# Fitting a minibinder to a DUF4160 protein

Let's begin on the surface that the binder covers. It is largely a stretch of loops, bordered by helices, where charged and polar side chains alternate with hydrophobic ones. It belongs to our target, a DUF4160 domain-containing protein from Hyphomicrobiales.

Here is the target: MPTIVQLGNLKIQLYADDHNPPHFHVVTPDHDAQVSISDLSILRGSLRRSDYEQAVAWAREHMKEISDEWNRLNHR

And here is the starting minibinder, 69 residues long: GPDEILSREEQLRRQREIYRESPEWVVEFIALQKGNPEIVRQFLDNMREALPPEEYERYRRALRRRGVL

Predicted structure:
């Protein structure tokens, strides 16, 4: 599982993916979601507000890192 | 409470913040999908839902300059 960061019990993961807009996964003990890289909307699944806010806060500070890794995994 | 499942209205508010604060990021990621018109259309639909018409049109002009539209 290509976890790019773990924030307590929350993991942010990137995969090579053959569907939908570029996204990352946010995985928690009781929920998971696919979050759009471009606008941070939830494409699939659900998250508690606190988990979403934690993931987004991290993602906004690391947007270049997320972009570079997504491009690498998806040959862009 | 604050630990409830994130609502659609809250998602749209956060999307607007991204569109306003990180426009070059948004345009760059949409431009990466230039060969996938279905995906570009999905980005535009999401953006139109979140933004006032004037801000949405600014994005469309930026995407035209990038050759996406």
């Amino acid at each position: 599982m290509p976890t790019i960061v773990q924030l307590g019990n929350l993991k942010i993961q990137l995969y090579a993916d053959d569907h939908n807009p570029p996204h990352f996964h946010v995985v928690t003990p009781d929920h998971d979601a696919q979050v759009s890289i471009s606008d941070l909307s939830i494409l699939r699944g659900s998250l508690r507000r606190s988990d979403y806010e934690q993931a987004v806060a991290w993602a906004r500070e690391h947007m270049k890192e997320i972009s570079d890794e997504w491009n690498r995994l998806n040959h862009r | 409470g604050p630990d409830e499942i994130l609502s659609r209205e809250e998602q749209l508010r956060r999307q607007r913040e991204i569109y306003r604060e990180s426009p070059e990021w948004v345009v760059e990621f949409i431009a990466l999908q230039k060969g996938n018109p279905e995906i570009v259309r999905q980005f535009l639909d999401n953006m139109r839902e979140a933004l006032p018409p004037e801000e949405y049109e600014r994005y469309r002009r930026a995407l035209r300059r990038r050759g996406v539209l």

The binder lays an N-terminal loop and three helices against this surface. Every structure and binding outcome here is a computed prediction, with nothing measured at the bench. Each round makes one or two replacements in the best design so far, which we call the parent.

## 1. Q11Y

We start in the binder's first helix with Q11Y, which is predicted to bind worse. The glutamine rests against the target's I42, whereas the tyrosine variant cannot be placed with confidence. The ring may be hard to accommodate, but we have no reliable contacts to confirm that. We keep the starting design.

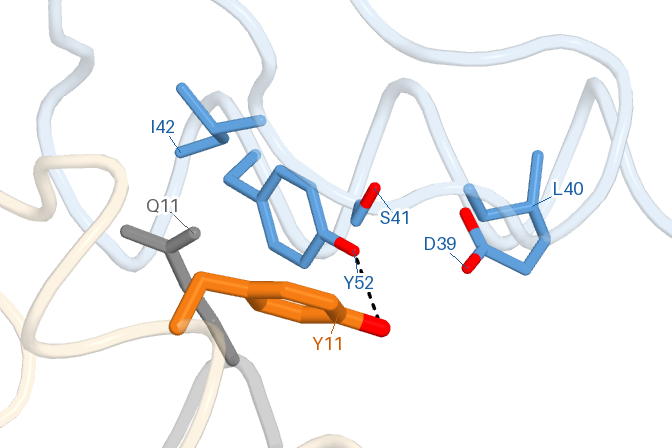
Q11Y, with the old side chain in gray, the new one in orange, and target residues including S41, I42 and Y52 in blue. Throughout, dashed lines are the polar contacts of just the one model drawn; some don't hold up in repeat predictions, and the text doesn't count them.

## 2. R14Y

One helical turn along, R14Y is predicted to stabilize the complex. The arginine touches the target's Y52 and forms a salt bridge with E53. Tyrosine lies against both and hydrogen-bonds to E53, while binder E17 gains a salt bridge to target R60. A neutral ring with a polar tip seems to suit this mixed patch. Y14 goes forward.

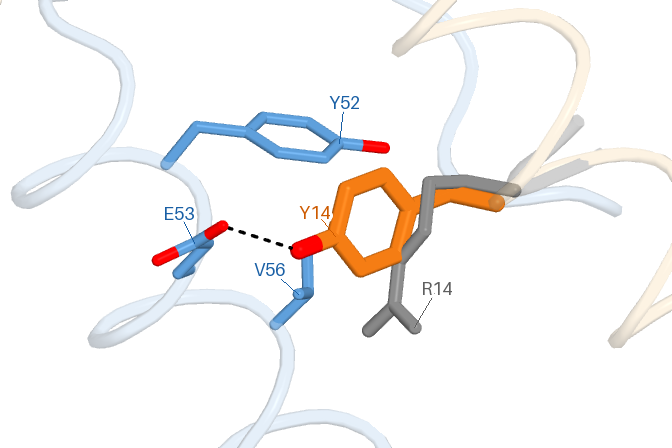
R14Y beside the target's Y52, E53 and V56.

## 3. E4Q and W25L

Together, E4Q in the N-terminal loop and W25L in the second helix are predicted to bind worse. Position 4 keeps its backbone hydrogen bond to target R49. The tryptophan, however, spans the target's I37, S38, M63, K64 and S67 and hydrogen-bonds to the I37 backbone, while leucine makes no lasting contact. That loss is the likelier cause, though neither replacement is tested alone. We drop both.

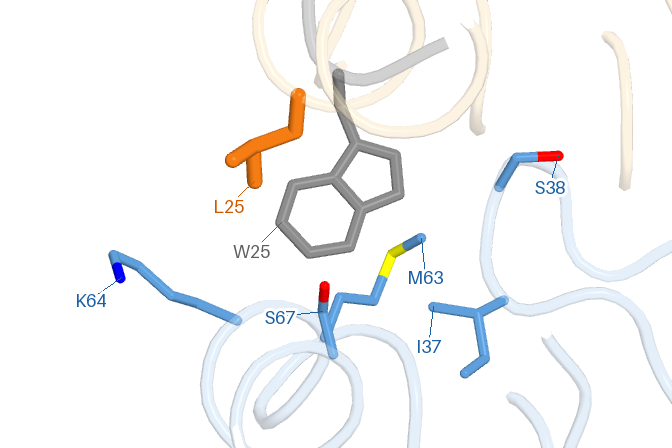
W25L with target residues I37, S38, M63, K64 and S67.

## 4. Q11R

With Q11R, the design is predicted to bind worse. Arginine stays against target I42 and adds hydrogen bonds to the backbones of I42 and G45. Elsewhere, though, contacts disappear, including the salt bridge from binder E17 to target R60. The local gain may come at the expense of the wider fit, and Q11 stays.

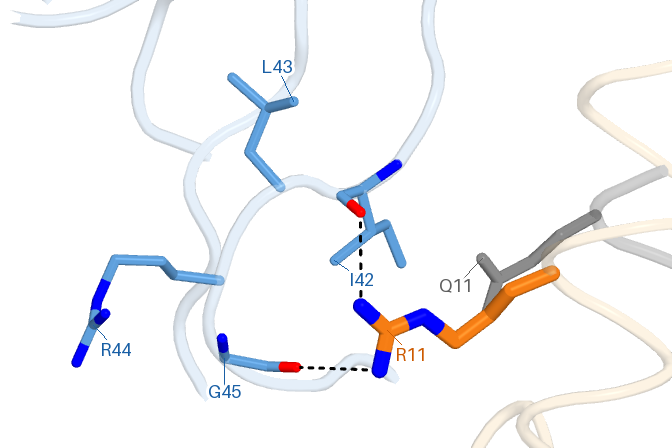
Q11R alongside target residues I42 through G45.

## 5. V26Y

In the second helix, V26Y is predicted to destabilize the complex. Valine only grazes the target's S38, while tyrosine reaches both S38 and D39. These contacts don't explain the result, although covering a carboxylate without replacing its hydrogen bonds to water can be costly. The parent is unchanged.

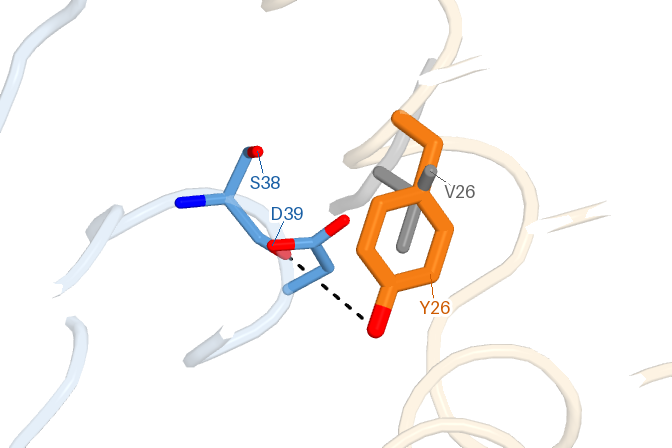
V26Y near the target's S38 and D39.

## 6. E4Q and Q11M

Pairing E4Q with Q11M gives a variant predicted to bind worse. The backbone bond from position 4 to target R49 again survives. Methionine touches the target's S41 as well as I42, and binder Q15 gains a hydrogen bond to target D39. With no contact lost, the cause is unclear. Neither replacement is kept.

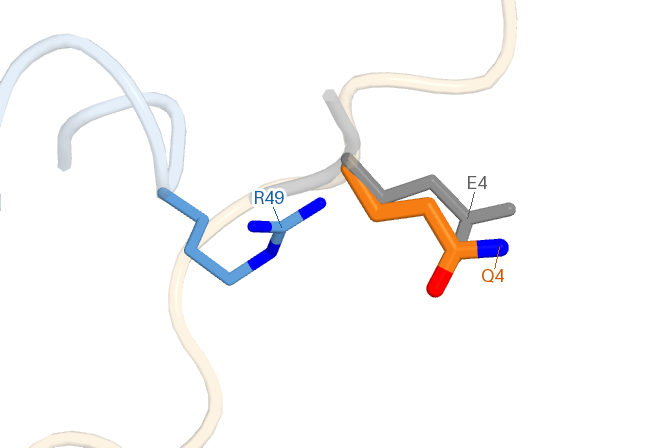
E4Q next to target R49.

## 7. D3A and L6Y

Two replacements in the N-terminal loop, D3A and L6Y, are predicted to destabilize the complex severely. In the parent, D3 hydrogen-bonds to the target's R48 and S50, while L6 pairs its backbone with target L47 and leans on R49 and Y52. The variant has no trustworthy placement. Lost hydrogen bonds, crowding by the ring, or both could be responsible. We stay with the parent.

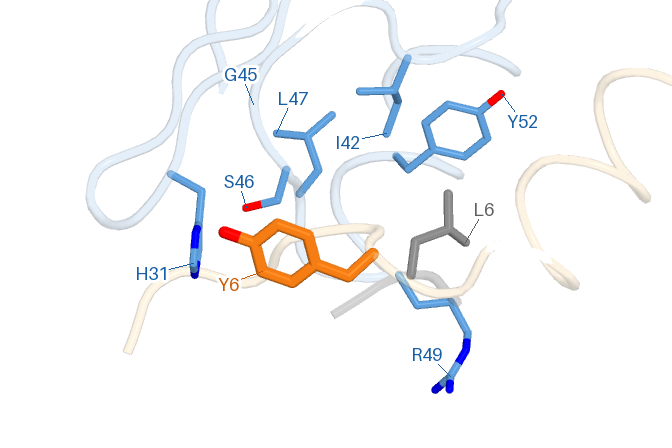
L6Y, with the variant overlaid on the earlier design's pose, among target residues including I42, L47, R49 and Y52.

## 8. N46R

Moving to the third helix, N46R is predicted to bind better. Asparagine hardly reaches the target's S41. Arginine hydrogen-bonds to it, forms a salt bridge with target D39 and lies against L43. Its length and charge plausibly let it engage a loop that the shorter amide mostly misses. This becomes the parent.

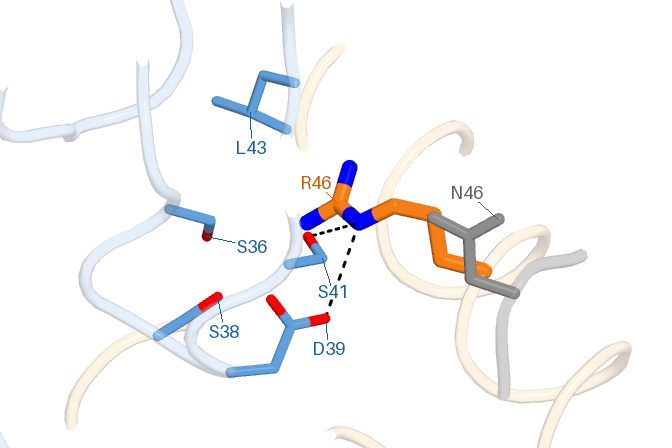
N46R with target residues including D39, S41 and L43.

## 9. L6V and S22F

L6V, combined with S22F in the loop after the first helix, is predicted to stabilize the complex. Valine preserves leucine's contacts with the target's L47, R49 and Y52, while neighboring binder I5 trades target R48 for S46 and L47. Phenylalanine reaches target M63, where serine had no regular partner. That hydrophobic contact is an appealing explanation, but we can't divide the credit. Both replacements go forward.

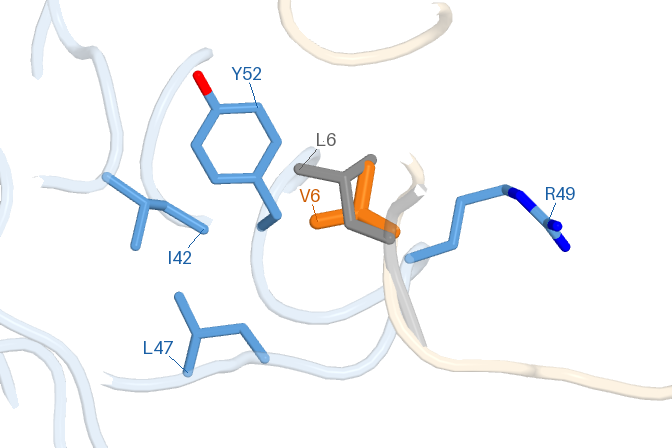
L6V among the target's I42, L47, R49 and Y52.

## 10. Q15R

Back in the first helix, Q15R is predicted to bind far worse. Arginine retains glutamine's contact with target S41 and adds a salt bridge to D39. Meanwhile, binder V6 loses target R49, and binder Q33 trades target N20 for P22. Perhaps the long side chain shifts how the binder sits; a new salt bridge is clearly no guarantee. We keep Q15.

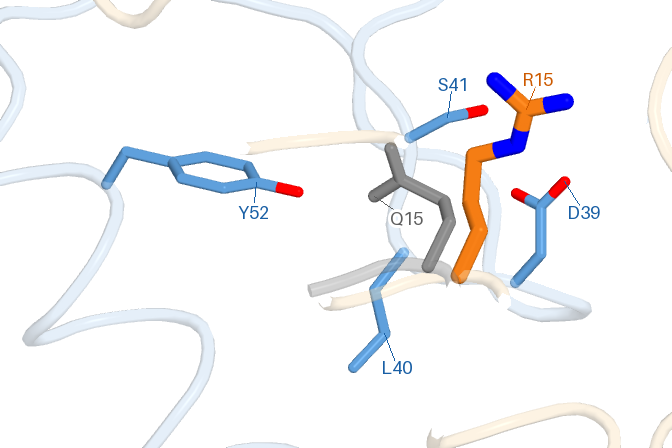
Q15R beside target residues D39, L40, S41 and Y52.

## 11. E10L and E21Q

Neutralizing two acids in the first helix, through E10L and E21Q, is predicted to destabilize the complex. Leucine still touches target R49, and glutamine hydrogen-bonds to target R60, but the salt bridges that the glutamates made with those arginines are gone. Charge pairing probably matters at one site or both, and the glutamates stay.

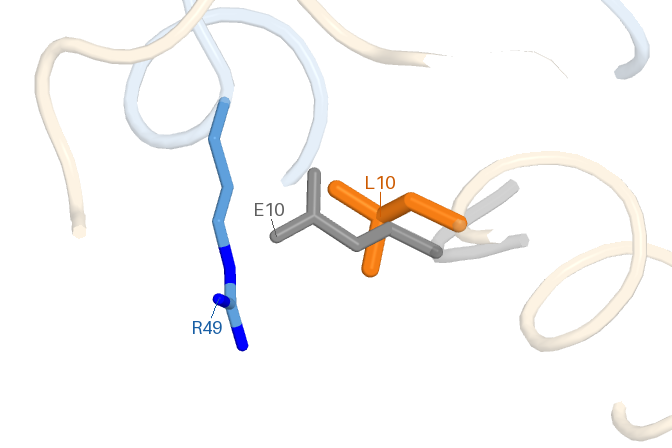
E10L with the target's R49.

## 12. Y14R

Y14R restores the starting residue and is predicted to bind much worse. Arginine touches the target's Y52 and V56 and swaps tyrosine's hydrogen bond to E53 for a salt bridge. It also puts positive charge near target R60. That repulsion, along with the loss of the ring, could explain the penalty and agrees with round 2. Y14 remains.

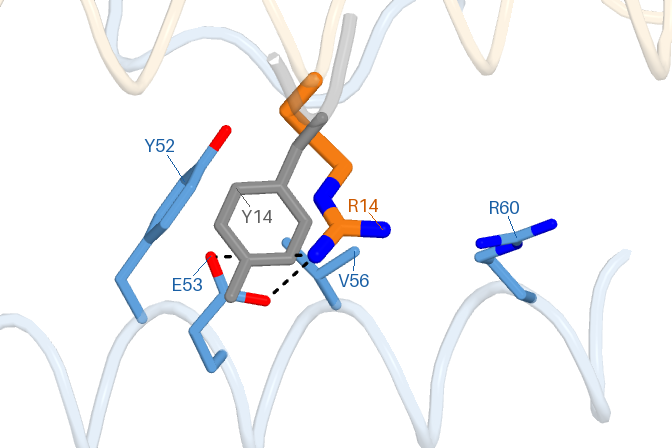
Y14R among target residues Y52, E53, V56 and R60.

## 13. R46K

R46K keeps the positive charge and is predicted to destabilize the complex greatly. In this parent, the arginine simply rests on target S41, without its earlier salt bridge. Lysine only brushes the target's D39, S41 and L43, and binder W25 loses its hydrogen bond to target I37. Arginine's broad, flat end group may offer a fit that charge alone cannot. We retain R46.

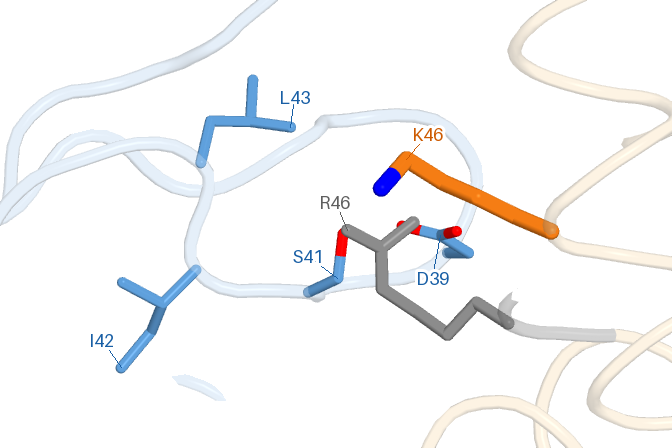
R46K near the target's D39, S41, I42 and L43.

## 14. F29Q

In the second helix, F29Q is predicted to bind better. Phenylalanine contacts the target's P22, I37, S38 and S67, whereas glutamine touches only S38. Nearby, binder W25 gives up some packing and gains a hydrogen bond to the backbone of target S38. Removing the ring may let that tryptophan settle differently, though the contacts offer no firm explanation. Q29 joins the parent.

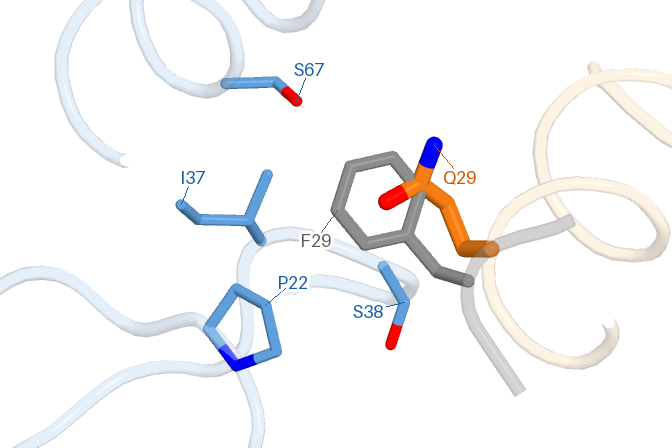
F29Q with target residues P22, I37, S38 and S67.

## 15. D3E

Lengthening an acid with D3E leaves predicted binding about the same. Aspartate hydrogen-bonds to the target's R48 and S50, while glutamate holds no persistent contact. We can infer that these bonds, near the end of the chain, contribute little overall. The parent keeps D3.

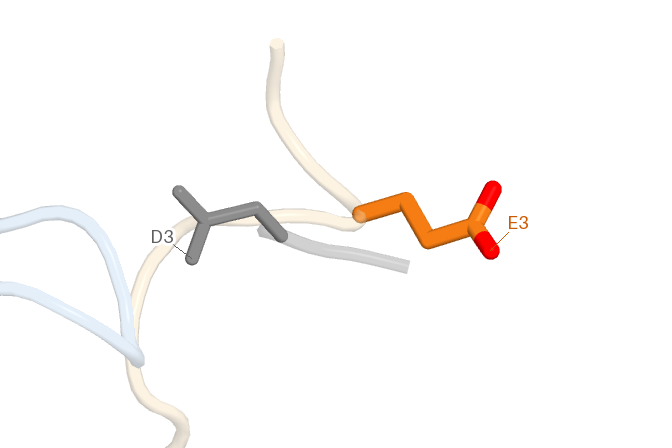
D3E, with the old binder overlaid on the new pose and no target residue close enough to draw.

## 16. Q11W and Q29H

The combination of Q11W and Q29H is predicted to bind far worse. The parent's glutamines touch target I42 and S38, respectively, but the variant's placement is too uncertain to read. The resemblance to round 1 casts suspicion on a ring at position 11, without clearing the histidine. Both are discarded.

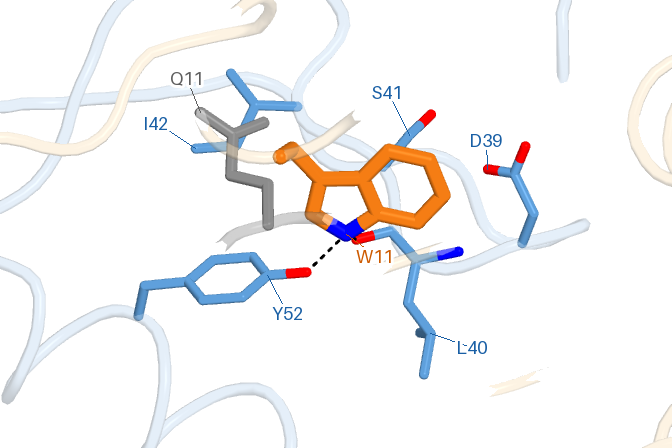
Q11W near target residues including S41, I42 and Y52.

## 17. Q15M and E21D

With Q15M and E21D, the predicted stability of the complex hardly changes. Methionine takes over glutamine's contact with target S41, and aspartate maintains the salt bridge to target R60. Each seems able to do its predecessor's job, although opposing effects could be cancelling. The parent stands.

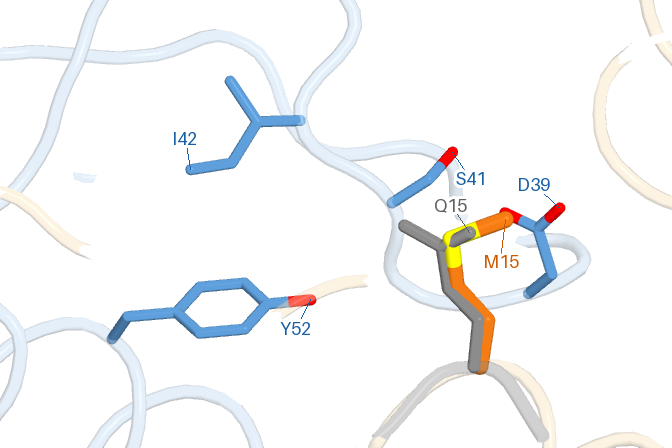
Q15M beside the target's D39, S41, I42 and Y52.

## 18. Q29N

Q29N shortens the amide and is predicted to bind about as well as the parent. Either side chain touches target S38, and binder W25 exchanges its hydrogen bond to that serine for packing against it. The position appears to tolerate both lengths. We keep Q29.

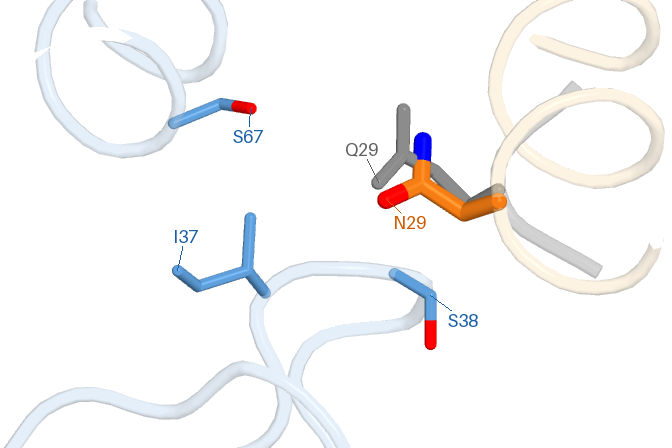
Q29N with target residues I37, S38 and S67.

## 19. Q15T and F22R

Together, Q15T and F22R are predicted to stabilize the complex. Threonine keeps the contact with target S41 and adds D39. Arginine lies against target M63, as phenylalanine did, and hydrogen-bonds to the backbone of target R60 despite their like charges. Binder Q11 also gains a hydrogen bond to the backbone of target I42. Either replacement could be responsible, and both are kept.

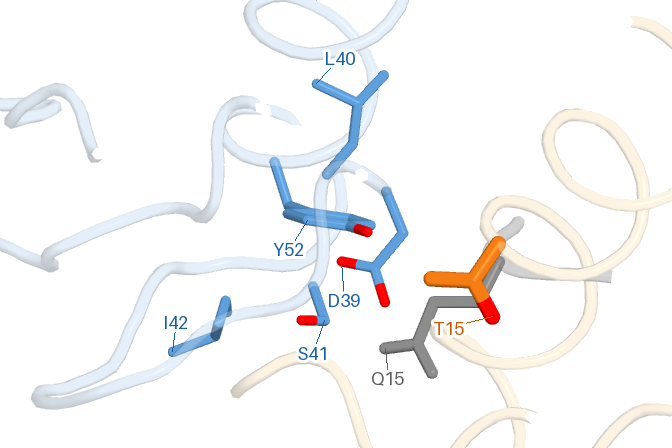
Q15T among target residues including D39, S41 and Y52.

## What this target wants

The best design overall carries L6V, R14Y, Q15T, S22R, F29Q and N46R. It is predicted to bind far better than the start, with a confidently modelled interface.

Here is its sequence: GPDEIVSREEQLRYTREIYRERPEWVVEQIALQKGNPEIVRQFLDRMREALPPEEYERYRRALRRRGVL

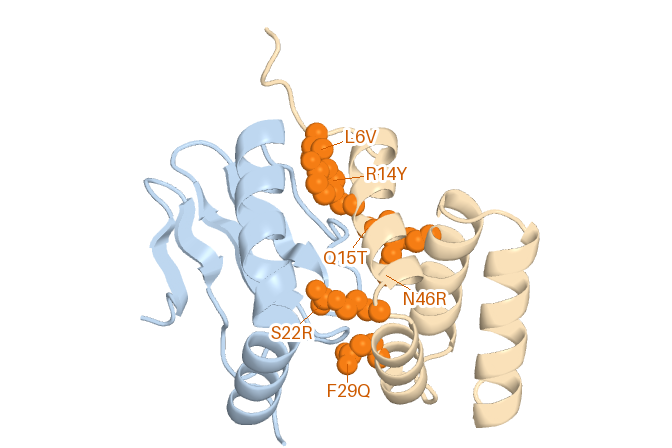
The whole final complex, with the target in pale blue, the binder in pale orange, and side chains that differ from the start as orange spheres.

So what do the predictions favor? Single replacements give the clearest answers. Binder position 14 favors tyrosine against the target's Y52 and E53. Position 46 favors arginine beside target D39 and S41, where lysine is a poor substitute. Position 29, by target S38, favors an amide over phenylalanine.

Paired replacements give more tentative guidance. They favor tryptophan at binder position 25, spanning target I37 and M63, and acids at 10 and 21, facing target R49 and R60. They also support an aliphatic residue at 6, in a loop that pairs backbones with the target, and threonine at 15 together with arginine at 22.

The predictions favor leaving binder Q11 alone, since every variant that changes it fares worse, and avoiding arginine at 14 or 15 and tyrosine at 26. Finally, they caution us against judging a replacement by its added contacts: on this surface, a side chain can gain partners while the whole design is predicted to bind worse.